The target is a four helix bundle protein from a Bacteroidota bacterium.

Target sequence: MASIRNFKKEVNQLTNEVISDCFIYLDLHPGENRNEVGKIISDTVKIRNEIIEKLNHPKDKENSKLLKKHYKKLAEKLYKEVHLSFERLSEISGRKK

Starting antibody Fv, numbered sequentially along each chain: VH: DVQLQESGPSLVKPSQTLSLTCSVTGDTAGTLLWSWIRKFPGNRLEYMGFVYELDFTFYNPSLKSRISITRDTSKNQYYLDLNSVTTEDTATYYCANNRLKYWGQGTLVTVSA VL: DIVLTQSPATLSVTPGNSVSLSCRASQSISTRLHWYQQKSHESPRLLIKYASQSLSGIPSRFSGSGSGTDFTLSINSVETEDFGMYFCQQAANLHSTFGGGTKLEIK

Structure prediction before any mutation:
């Protein structure tokens, strides 16, 4: 079915949420932590591109067990990296209450 | 302050590519995103998309296969390319900063045979 | 897409009276809504950001309120230079959208 297409959509949705929150922070806090928040943006873009590349070019296409492991590993990476990115932004935001 | 100015053709034939340039002057140090917006006859505004550093872009899904937004930082210029235009693409086109605080004057582009 | 519905489409007012313009979002956007004014022959001008935050250079008679899905732009004691179009914009995600606008005109 279209489970890979749905996962690519989720990759884009989650990474765009991180990036959107970063831009909102920069708008609400002009000139504050620009380099650190900019780093979160660039790291998130890099993570998205890496995951999409690996989804487009899987190694063991004909071995369904290895392919399933590969996609599971990519999903775990996505959720971990998105979570860490939100934590990084939250830490920056908490410095100036 | 930032000043923006759109330039390009005012008339484009159907099926051609609409190409516009946004020229930016002033203090650009704090701006990360440059956006394109258009206003149709009848006062409907549409956010078209933006370009961010390192070739990250966002495009309105209704335009995704037709739109390209690029930048040349050495010239402080940002570009809009819209492919395969129809008369429904007739609008006033604006460039703006990432929070839409500063807008260009707008340029009317008419798509007509 | 997040749809913004502005009402009324046209609002006629005598200068000196106060008005309220409505913007309703199809889903919660917290306070991530901006208001713009566009007079004839001018580019849009940002009036209010993040639902209620004022900006330098914008007359104090303009104020914004609301959160979630229901937002209001208030103009206390409308002046003749205030006539024109007013738009709301959501900035809750990268796919930003605008409302259809309210035309403020002299009664």
């Amino acid at each position: 079915m279209a489970s890979i297409r749905n996962f690519k959509k989720e990759v884009n949705q989650l990474t765009n949420e991180v990036i959107s929150d970063c831009f909102i922070y920069l708008d609400l806090h002009p000139g504050e932590n620009r380099n650190e928040v900019g780093k979160i943006i660039s790291d998130t873009v890099k993570i998205r591109n890496e995951i999409i590349e690996k989804l487009n070019h899987p190694k063991d296409k004909e071995n369904s067990k290895l392919l399933k492991k590969h996609y599971k590993k990519l999903a775990e990476k996505l959720y971990k990296e998105v979570h860490l990115s939100f934590e990084r932004l939250s830490e920056i935001s908490g410095r100036k209450k | 302050d930032v000043q923006l100015q759109e330039s390009g053709p005012s008339l484009v034939k159907p099926s051609q590519t609409l190409s516009l340039t946004c020229s930016v002057t002033g203090d650009t140090a704090g701006t990360l995103l440059w956006s394109w917006i258009r206003k149709f006859p009848g006062n409907r505004l549409e956010y078209m998309g933006f370009v961010y550093e390192l070739d990250f872009t966002f495009y309105n899904p209704s335009l995704k296969s037709r739109i390209s937004i690029t930048r040349d930082t050495s010239k402080n210029q940002y570009y809009l390319d819209l492919n395969s235009v129809t008369t429904e693409d007739t609008a006033t086109y604006y460039c703006a900063n990432n929070r839409l605080k500063y807008w260009g004057q707008g340029t009317l582009v008419t798509v007509s045979a | 897409d997040i749809v913004l519905t502005q009402s009324p489409a046209t609002l006629s007012v005598t200068p000196g009276n106060s008005v309220s313009l409505s913007c309703r979002a199809s889903q919660s956007i917290s306070t991530r809504l901006h208001w713009y004014q566009q007079k004839s022959h001018e580019s849009p001008r940002l009036l209010i950001k993040y639902a209620s935050q004022s900006l330098s250079g914008i007359p104090s008679r303009f104020s914004g309120s609301g959160s979630g899905t229901d937002f209001t732009l208030s103009i206390n004691s409308v002046e003749t230079e205030d006539f024109g179009m007013y738009f709301c914009q959501q900035a809750a995600n990268l796919h930003s959208t605008f409302g259809g606008g309210t035309k403020l005109e002299i009664k």

All structures and outcomes here are computed rather than measured, with the effect of each substitution inferred from a predicted complex.

## Mutant 1: heavy L33E, Y52I and R99Q

The variant carrying heavy L33E, Y52I and R99Q is predicted to lose affinity. In the starting design, heavy Leu33 and Tyr52 both lie against target Phe23, and Tyr52 also reaches target Ile41. Heavy Arg99 forms a salt bridge with target Asp27 and hydrogen-bonds to the Phe23 backbone.

The mutant cannot be placed reliably, so its contacts are unknown. A charge beside Phe23, a missing aromatic ring and a missing positive charge could each contribute. The starting design remains the working design.

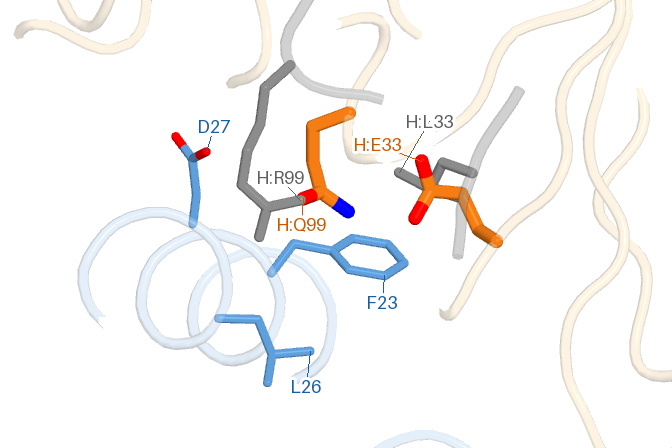
Heavy R99Q and L33E near target Phe23, Leu26 and Asp27, with old side chains gray, new ones orange and target residues blue. The close-ups each come from a single predicted structure, whose polar contacts are dashed; some don't hold up in repeat predictions, and the text doesn't count them.

## Mutant 2: heavy R99L

The predicted outcome of heavy R99L is no real change in binding. Leucine at this CDR-H3 position still rests against target Asp27, but it gives up the salt bridge and the hydrogen bond to the target Phe23 backbone. Those polar contacts appear dispensable, perhaps because they barely repay the cost of stripping water from arginine. Arg99 stays in the working design.

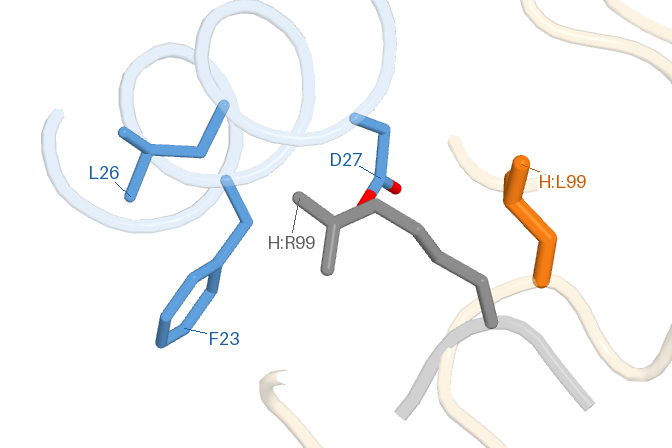
Heavy R99L with target Phe23, Leu26 and Asp27.

## Mutant 3: heavy D55I

Flagging heavy D55I: predicted to be tighter than the working design. Asp55, in CDR-H2, has no persistent contact with the target, whereas isoleucine settles against target Ser42. A branched nonpolar side chain plausibly covers this part of the helix more readily than a carboxylate, which prefers to stay hydrated. D55I is carried forward.

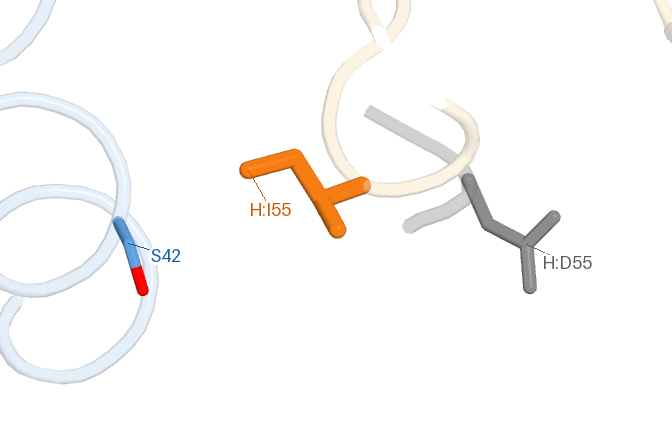
Heavy D55I beside target Ser42.

## Mutant 4: heavy F50L and F56Y, light L94Y

The variant with heavy F50L, heavy F56Y and light L94Y is predicted to lose a great deal of affinity. All three original residues touch target Phe23. Heavy Phe56 also meets target Ile19, Val45 and Arg48, while light Leu94 meets target Asn16, Ile19 and Ser20.

No dependable arrangement emerges for the mutant. The tyrosines may crowd this largely nonpolar patch or bury their hydroxyls without partners, but the loss cannot be assigned to one substitution. None is kept.

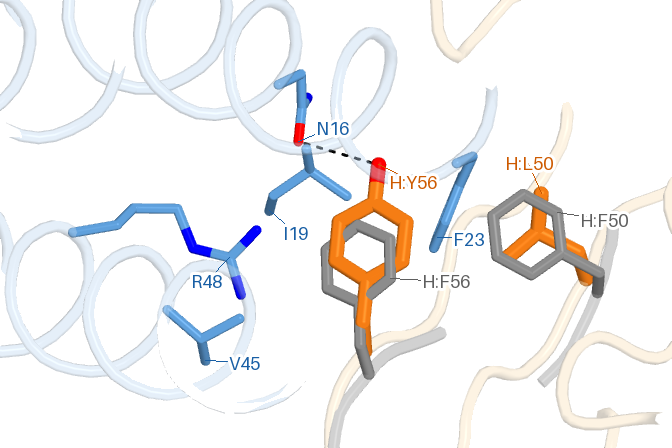
Heavy F56Y and F50L among target Asn16, Ile19, Phe23, Val45 and Arg48.

## Mutant 5: light Y50V

The computed outcome of light Y50V is a large loss of binding. Tyr50, in CDR-L2, lays its ring across target Ile24, Asp27 and Leu28 and hydrogen-bonds to Asp27. With valine, the position of the Fv on the target becomes uncertain. A short side chain with no polar group probably supplies neither the coverage nor the hydrogen bond. Tyr50 stays.

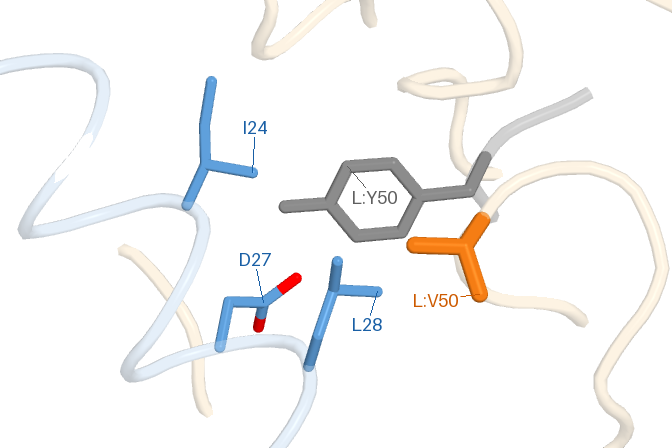
Light Y50V with target Ile24, Asp27 and Leu28.

## Mutant 6: heavy R99L with Ile55 present

Flagging heavy R99L, now alongside heavy Ile55: modelled as tighter than the working design. Leucine again keeps the contact with target Asp27 and drops the salt bridge.

The same substitution is neutral in mutant 2, but in this background Arg99 already lacks its hydrogen bond to the target Phe23 backbone. There may therefore be less to lose by replacing it, although the contacts do not establish the cause. R99L joins the working design.

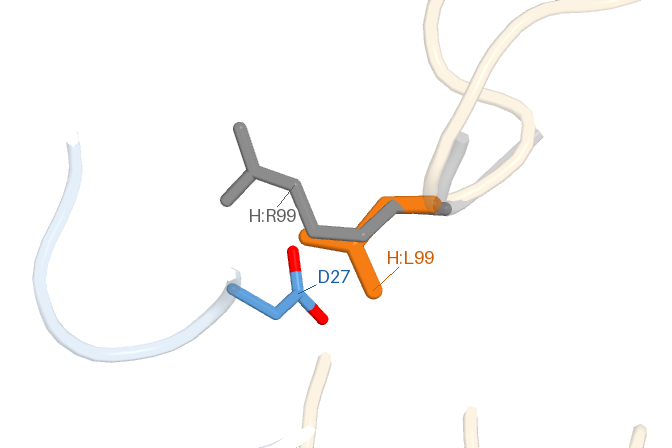
Heavy R99L beside target Asp27.

## Mutant 7: heavy G30H, light R32K and A91V

The variant combining heavy G30H with light R32K and A91V is predicted to gain affinity. Locally, little changes. Heavy His30 grazes target Arg34, as glycine does, and also brushes target Gly31. Light Lys32 preserves the arginine's salt bridge to target Asp21 and its contact with target Ile24. Light Val91, like alanine, only skims target Ser20 and Ile24.

New contacts appear elsewhere: a backbone hydrogen bond from heavy Thr31 to target Arg34, a salt bridge from light framework Lys49 to target Asp27, and packing of light Leu94 against target Ile19. The gain may come from a small reseating of the interface, and no single substitution can take the credit. All three are carried forward.

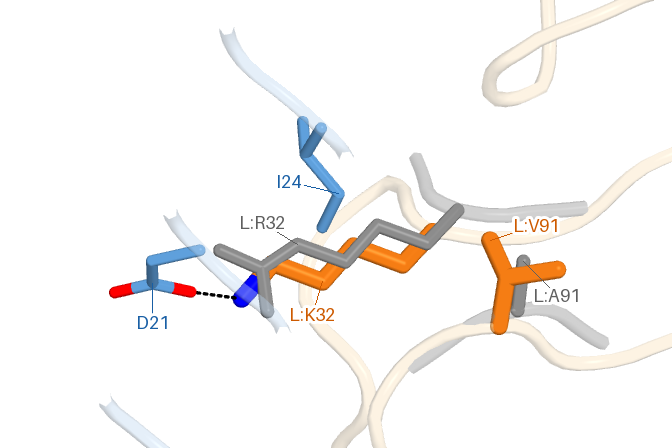
Light R32K and A91V near target Asp21 and Ile24.

## Mutant 8: heavy L54D

The modelled outcome of heavy L54D is essentially unchanged binding. Neither leucine nor aspartate holds a lasting contact with the target from this CDR-H2 position. That likely explains why adding a charge matters so little here, even next door to heavy Ile55. The working design keeps Leu54.

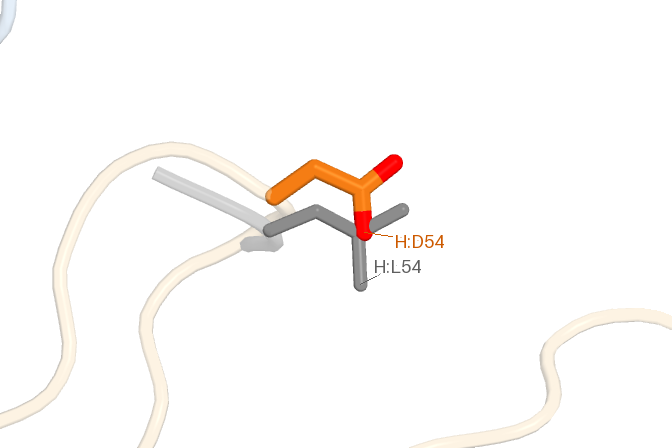
Heavy L54D, with no target residue close enough to draw.

## Mutant 9: heavy A29K and K101E, light S96T

Flagging heavy A29K, heavy K101E and light S96T: together, predicted to be indistinguishable from the working design. The backbone hydrogen bond from heavy Ala29 to target Arg34 gives way to a glancing contact from lysine, and light Leu94 slips off target Ile19. Heavy position 101 and light position 96 have no consistent target contact before or after. The lost contacts seem minor, though offsetting effects cannot be excluded. The substitutions are not adopted.

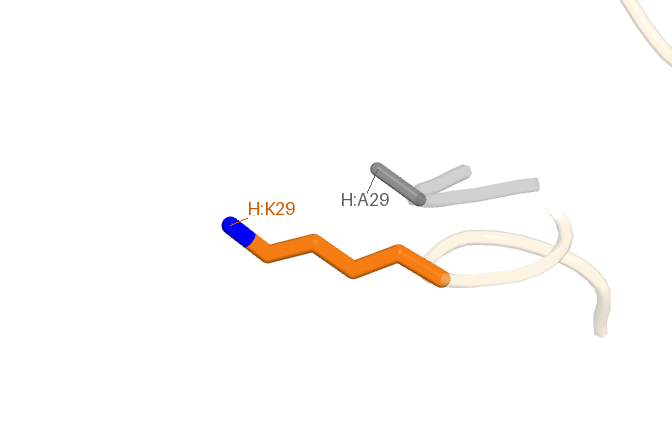
Heavy A29K, with no target residue near enough to show.

## Mutant 10: light Y50M

The light Y50M variant is expected to lose affinity. Methionine still covers target Ile24 and Leu28, but both the packing and the hydrogen bond to target Asp27 disappear, as does the salt bridge from light Lys49 to Asp27. Heavy His30 picks up contacts with target Pro30 and Gly31, evidently too little to compensate. Nonpolar coverage alone seems insufficient at light position 50, and tyrosine is retained.

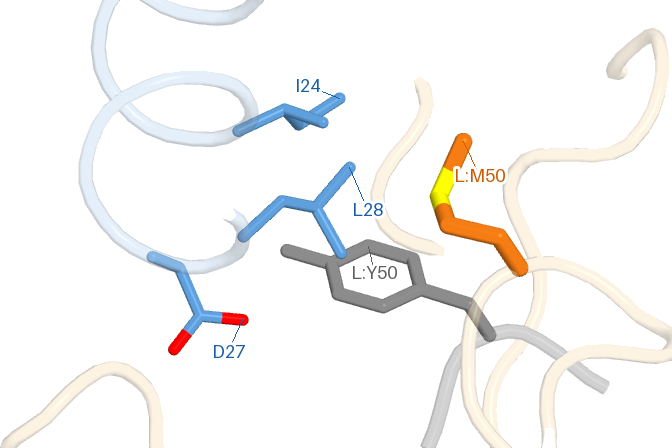
Light Y50M against target Ile24, Asp27 and Leu28.

## Mutant 11: heavy L32V

The predicted outcome of heavy L32V is no appreciable change in binding. Leu32, in CDR-H1, sits against target Leu26. Valine keeps that contact and also touches target Phe23. The site seems to accept a smaller aliphatic side chain, with no net benefit from the extra contact. Leu32 stays.

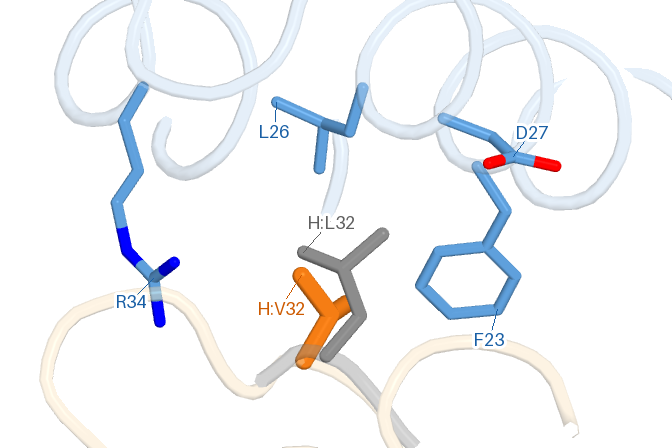
Heavy L32V near target Phe23, Leu26, Asp27 and Arg34.

## Mutant 12: light Y50L

Flagging light Y50L: predicted to be much looser than the working design. Like methionine, leucine keeps target Ile24 and Leu28 but loses hold of target Asp27. A new backbone hydrogen bond between light Val91 and target Ser20 does not rescue it.

Valine, methionine and leucine all lack tyrosine's ring and hydroxyl, which suggests that this site needs one or both. The contacts do not explain why leucine fares worse than methionine. Y50L is discarded.

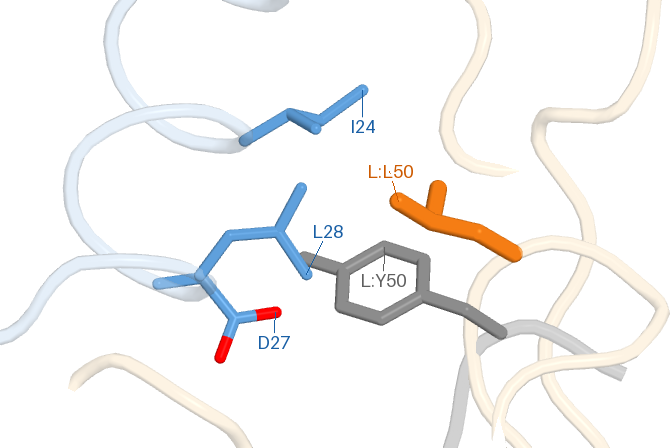
Light Y50L beside target Ile24, Asp27 and Leu28.

## Mutant 13: heavy F50H and F56P, light Y50F

The variant with heavy F50H, heavy F56P and light Y50F shows a large predicted drop in affinity. In the working design, heavy Phe50 contacts target Phe23, heavy Phe56 covers target Ile19 and Val45, and light Tyr50 hydrogen-bonds to target Asp27.

The mutant has no trustworthy docked structure to inspect. Histidine adds polarity, proline removes an aromatic ring and constrains the loop, and phenylalanine lacks the hydroxyl. Any of these could matter, so the value of that hydroxyl alone remains unresolved. The working design is unchanged.

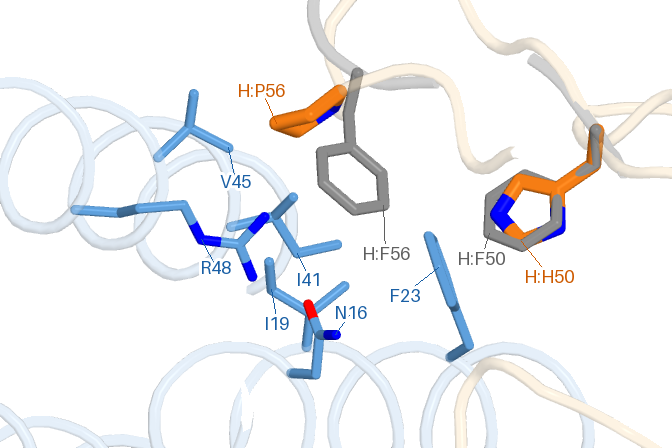
Heavy F56P and F50H, laid onto the earlier design's pose, with target Asn16, Ile19, Phe23, Ile41, Val45 and Arg48.

## Mutant 14: heavy F50L

The computed outcome of heavy F50L alone is about the same binding as before. Leucine takes over the contact with target Phe23, which heavy Phe56 now touches too. Heavy Thr31 loses its backbone hydrogen bond to target Arg34, and light Leu94 loses target Ile19.

An aromatic ring thus seems optional at heavy position 50. This also hints that the loss in mutant 4 involves its tyrosines, although the background differs. Phe50 is retained.

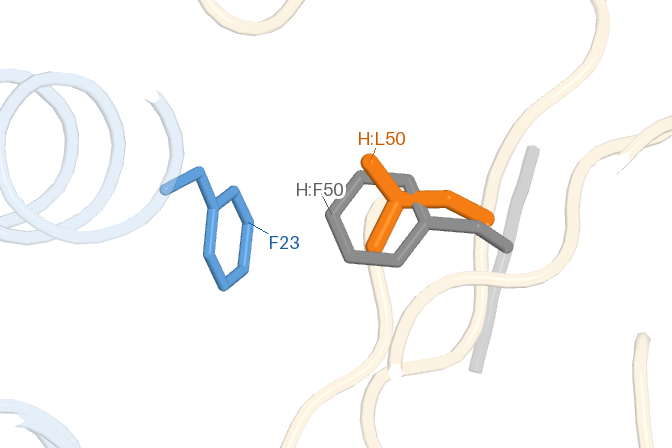
Heavy F50L against target Phe23.

## Mutant 15: heavy L33E

Flagging heavy L33E on its own: modelled as looser than the working design. Leu33, in CDR-H1, presses against target Phe23, while glutamate finds no stable contact. A carboxylate is a poor partner for a phenyl ring and is costly to bury, which probably accounts for the loss and may contribute in mutant 1. Leu33 stays.

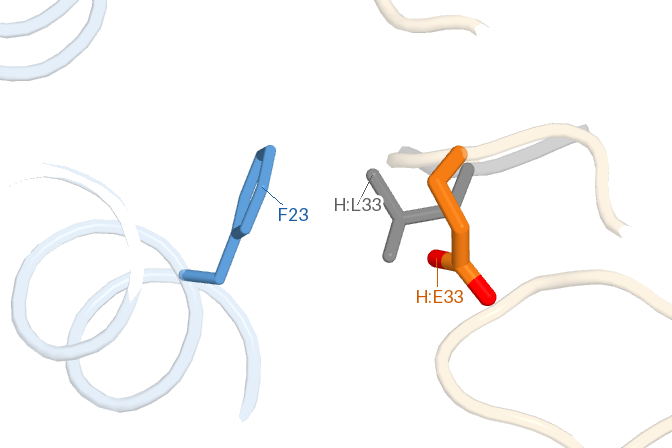
Heavy L33E beside target Phe23.

## Mutant 16: heavy H30Y

The heavy H30Y variant is predicted to keep its affinity. His30 only brushes target Gly31 and Arg34, whereas tyrosine lies more fully against target Pro30 and Gly31. Added packing on this target loop seems to be worth little, perhaps because it lies at the rim of the interface. His30 remains.

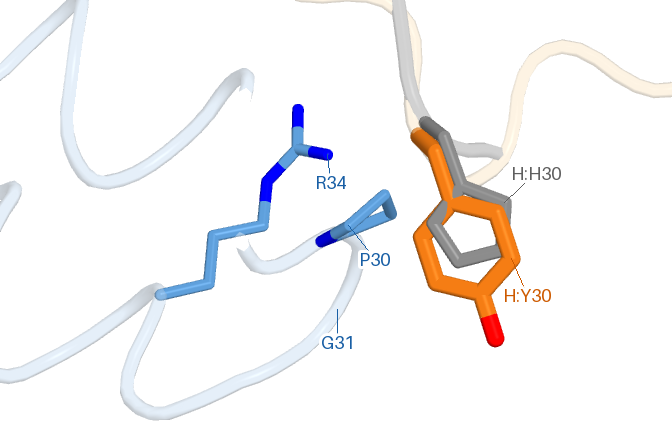
Heavy H30Y near target Pro30, Gly31 and Arg34.

## Mutant 17: heavy L32I

The expected outcome of heavy L32I is no meaningful shift in binding. Like valine, isoleucine keeps the contact with target Leu26 and adds one with target Phe23. Leucine, valine and isoleucine appear interchangeable here, so nonpolar character may matter more than exact shape. The working design keeps Leu32.

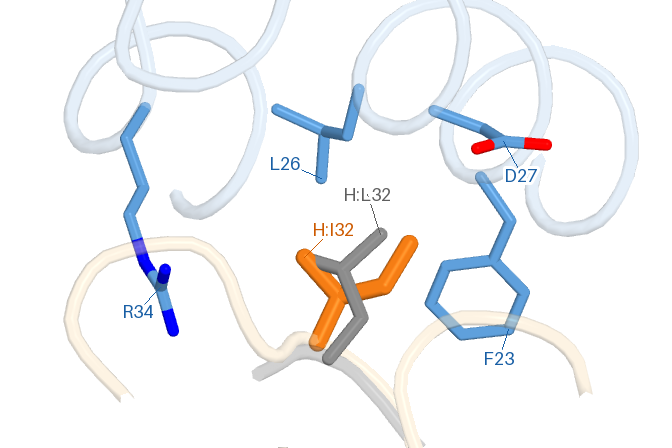
Heavy L32I with target Phe23, Leu26, Asp27 and Arg34.

## Mutant 18: heavy F56S

Flagging heavy F56S: predicted to be looser than the working design. Phe56, in CDR-H2, spans target Ile19 and Val45, while serine only grazes target Val45 and Arg48. A small polar side chain probably leaves this hydrophobic patch uncovered. Phe56 is kept.

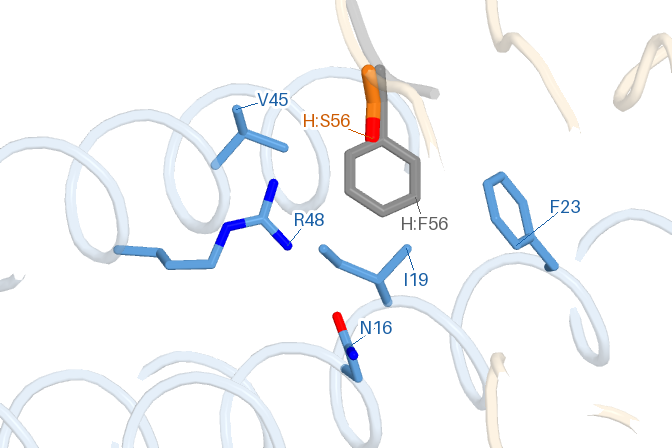
Heavy F56S among target Asn16, Ile19, Phe23, Val45 and Arg48.

## Final design

The best design overall is mutant 7, which carries heavy G30H, D55I and R99L with light R32K and A91V. Its predicted binding is far better than that of the starting design, though the modelled interface is only moderately certain.

Final sequences: VH: DVQLQESGPSLVKPSQTLSLTCSVTGDTAHTLLWSWIRKFPGNRLEYMGFVYELIFTFYNPSLKSRISITRDTSKNQYYLDLNSVTTEDTATYYCANNLLKYWGQGTLVTVSA VL: DIVLTQSPATLSVTPGNSVSLSCRASQSISTKLHWYQQKSHESPRLLIKYASQSLSGIPSRFSGSGSGTDFTLSINSVETEDFGMYFCQQVANLHSTFGGGTKLEIK

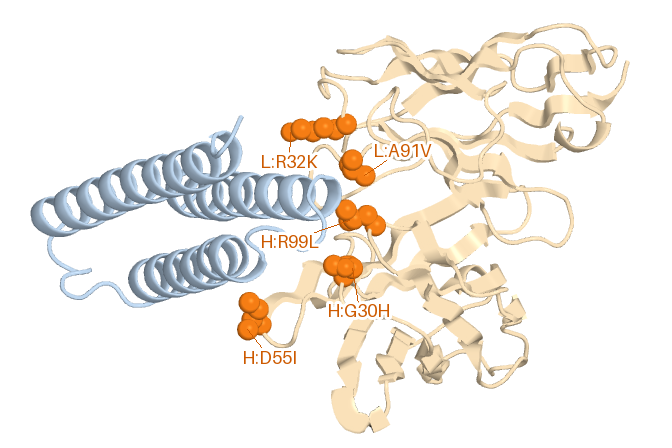
The whole final complex, with the target pale blue, the binder pale orange and side chains that differ from the start as orange spheres.

## What the predictions favor

The predictions favor nonpolar coverage of the helical surface around target Phe23. Heavy Leu33, Phe50 and Tyr52 and light Leu94 surround that ring, and heavy Phe56 covers target Ile19 and Val45. Leucine also serves at heavy 50, and leucine, valine or isoleucine suits heavy 32 against target Leu26. Heavy Tyr52 and light Leu94 are changed only in combinations, so their individual requirements remain open.

The clearest preference is for tyrosine at light 50, where it covers target Ile24 and Leu28 and hydrogen-bonds to target Asp27. The favored design also pairs light Lys49 with Asp27, light Lys32 with target Asp21 and heavy Glu53 with target Arg34, though none of these salt bridges is tested by removing it alone. Aliphatic side chains are favored at heavy 55, against target Ser42, and, with Ile55 present, at heavy 99, even at the cost of a salt bridge.

The changes to avoid are aliphatic replacements for light Tyr50, a negative charge at heavy 33 and a small polar residue at heavy 56. Aspartate at heavy 54 and tyrosine in place of histidine at heavy 30 are tolerated but bring no predicted gain.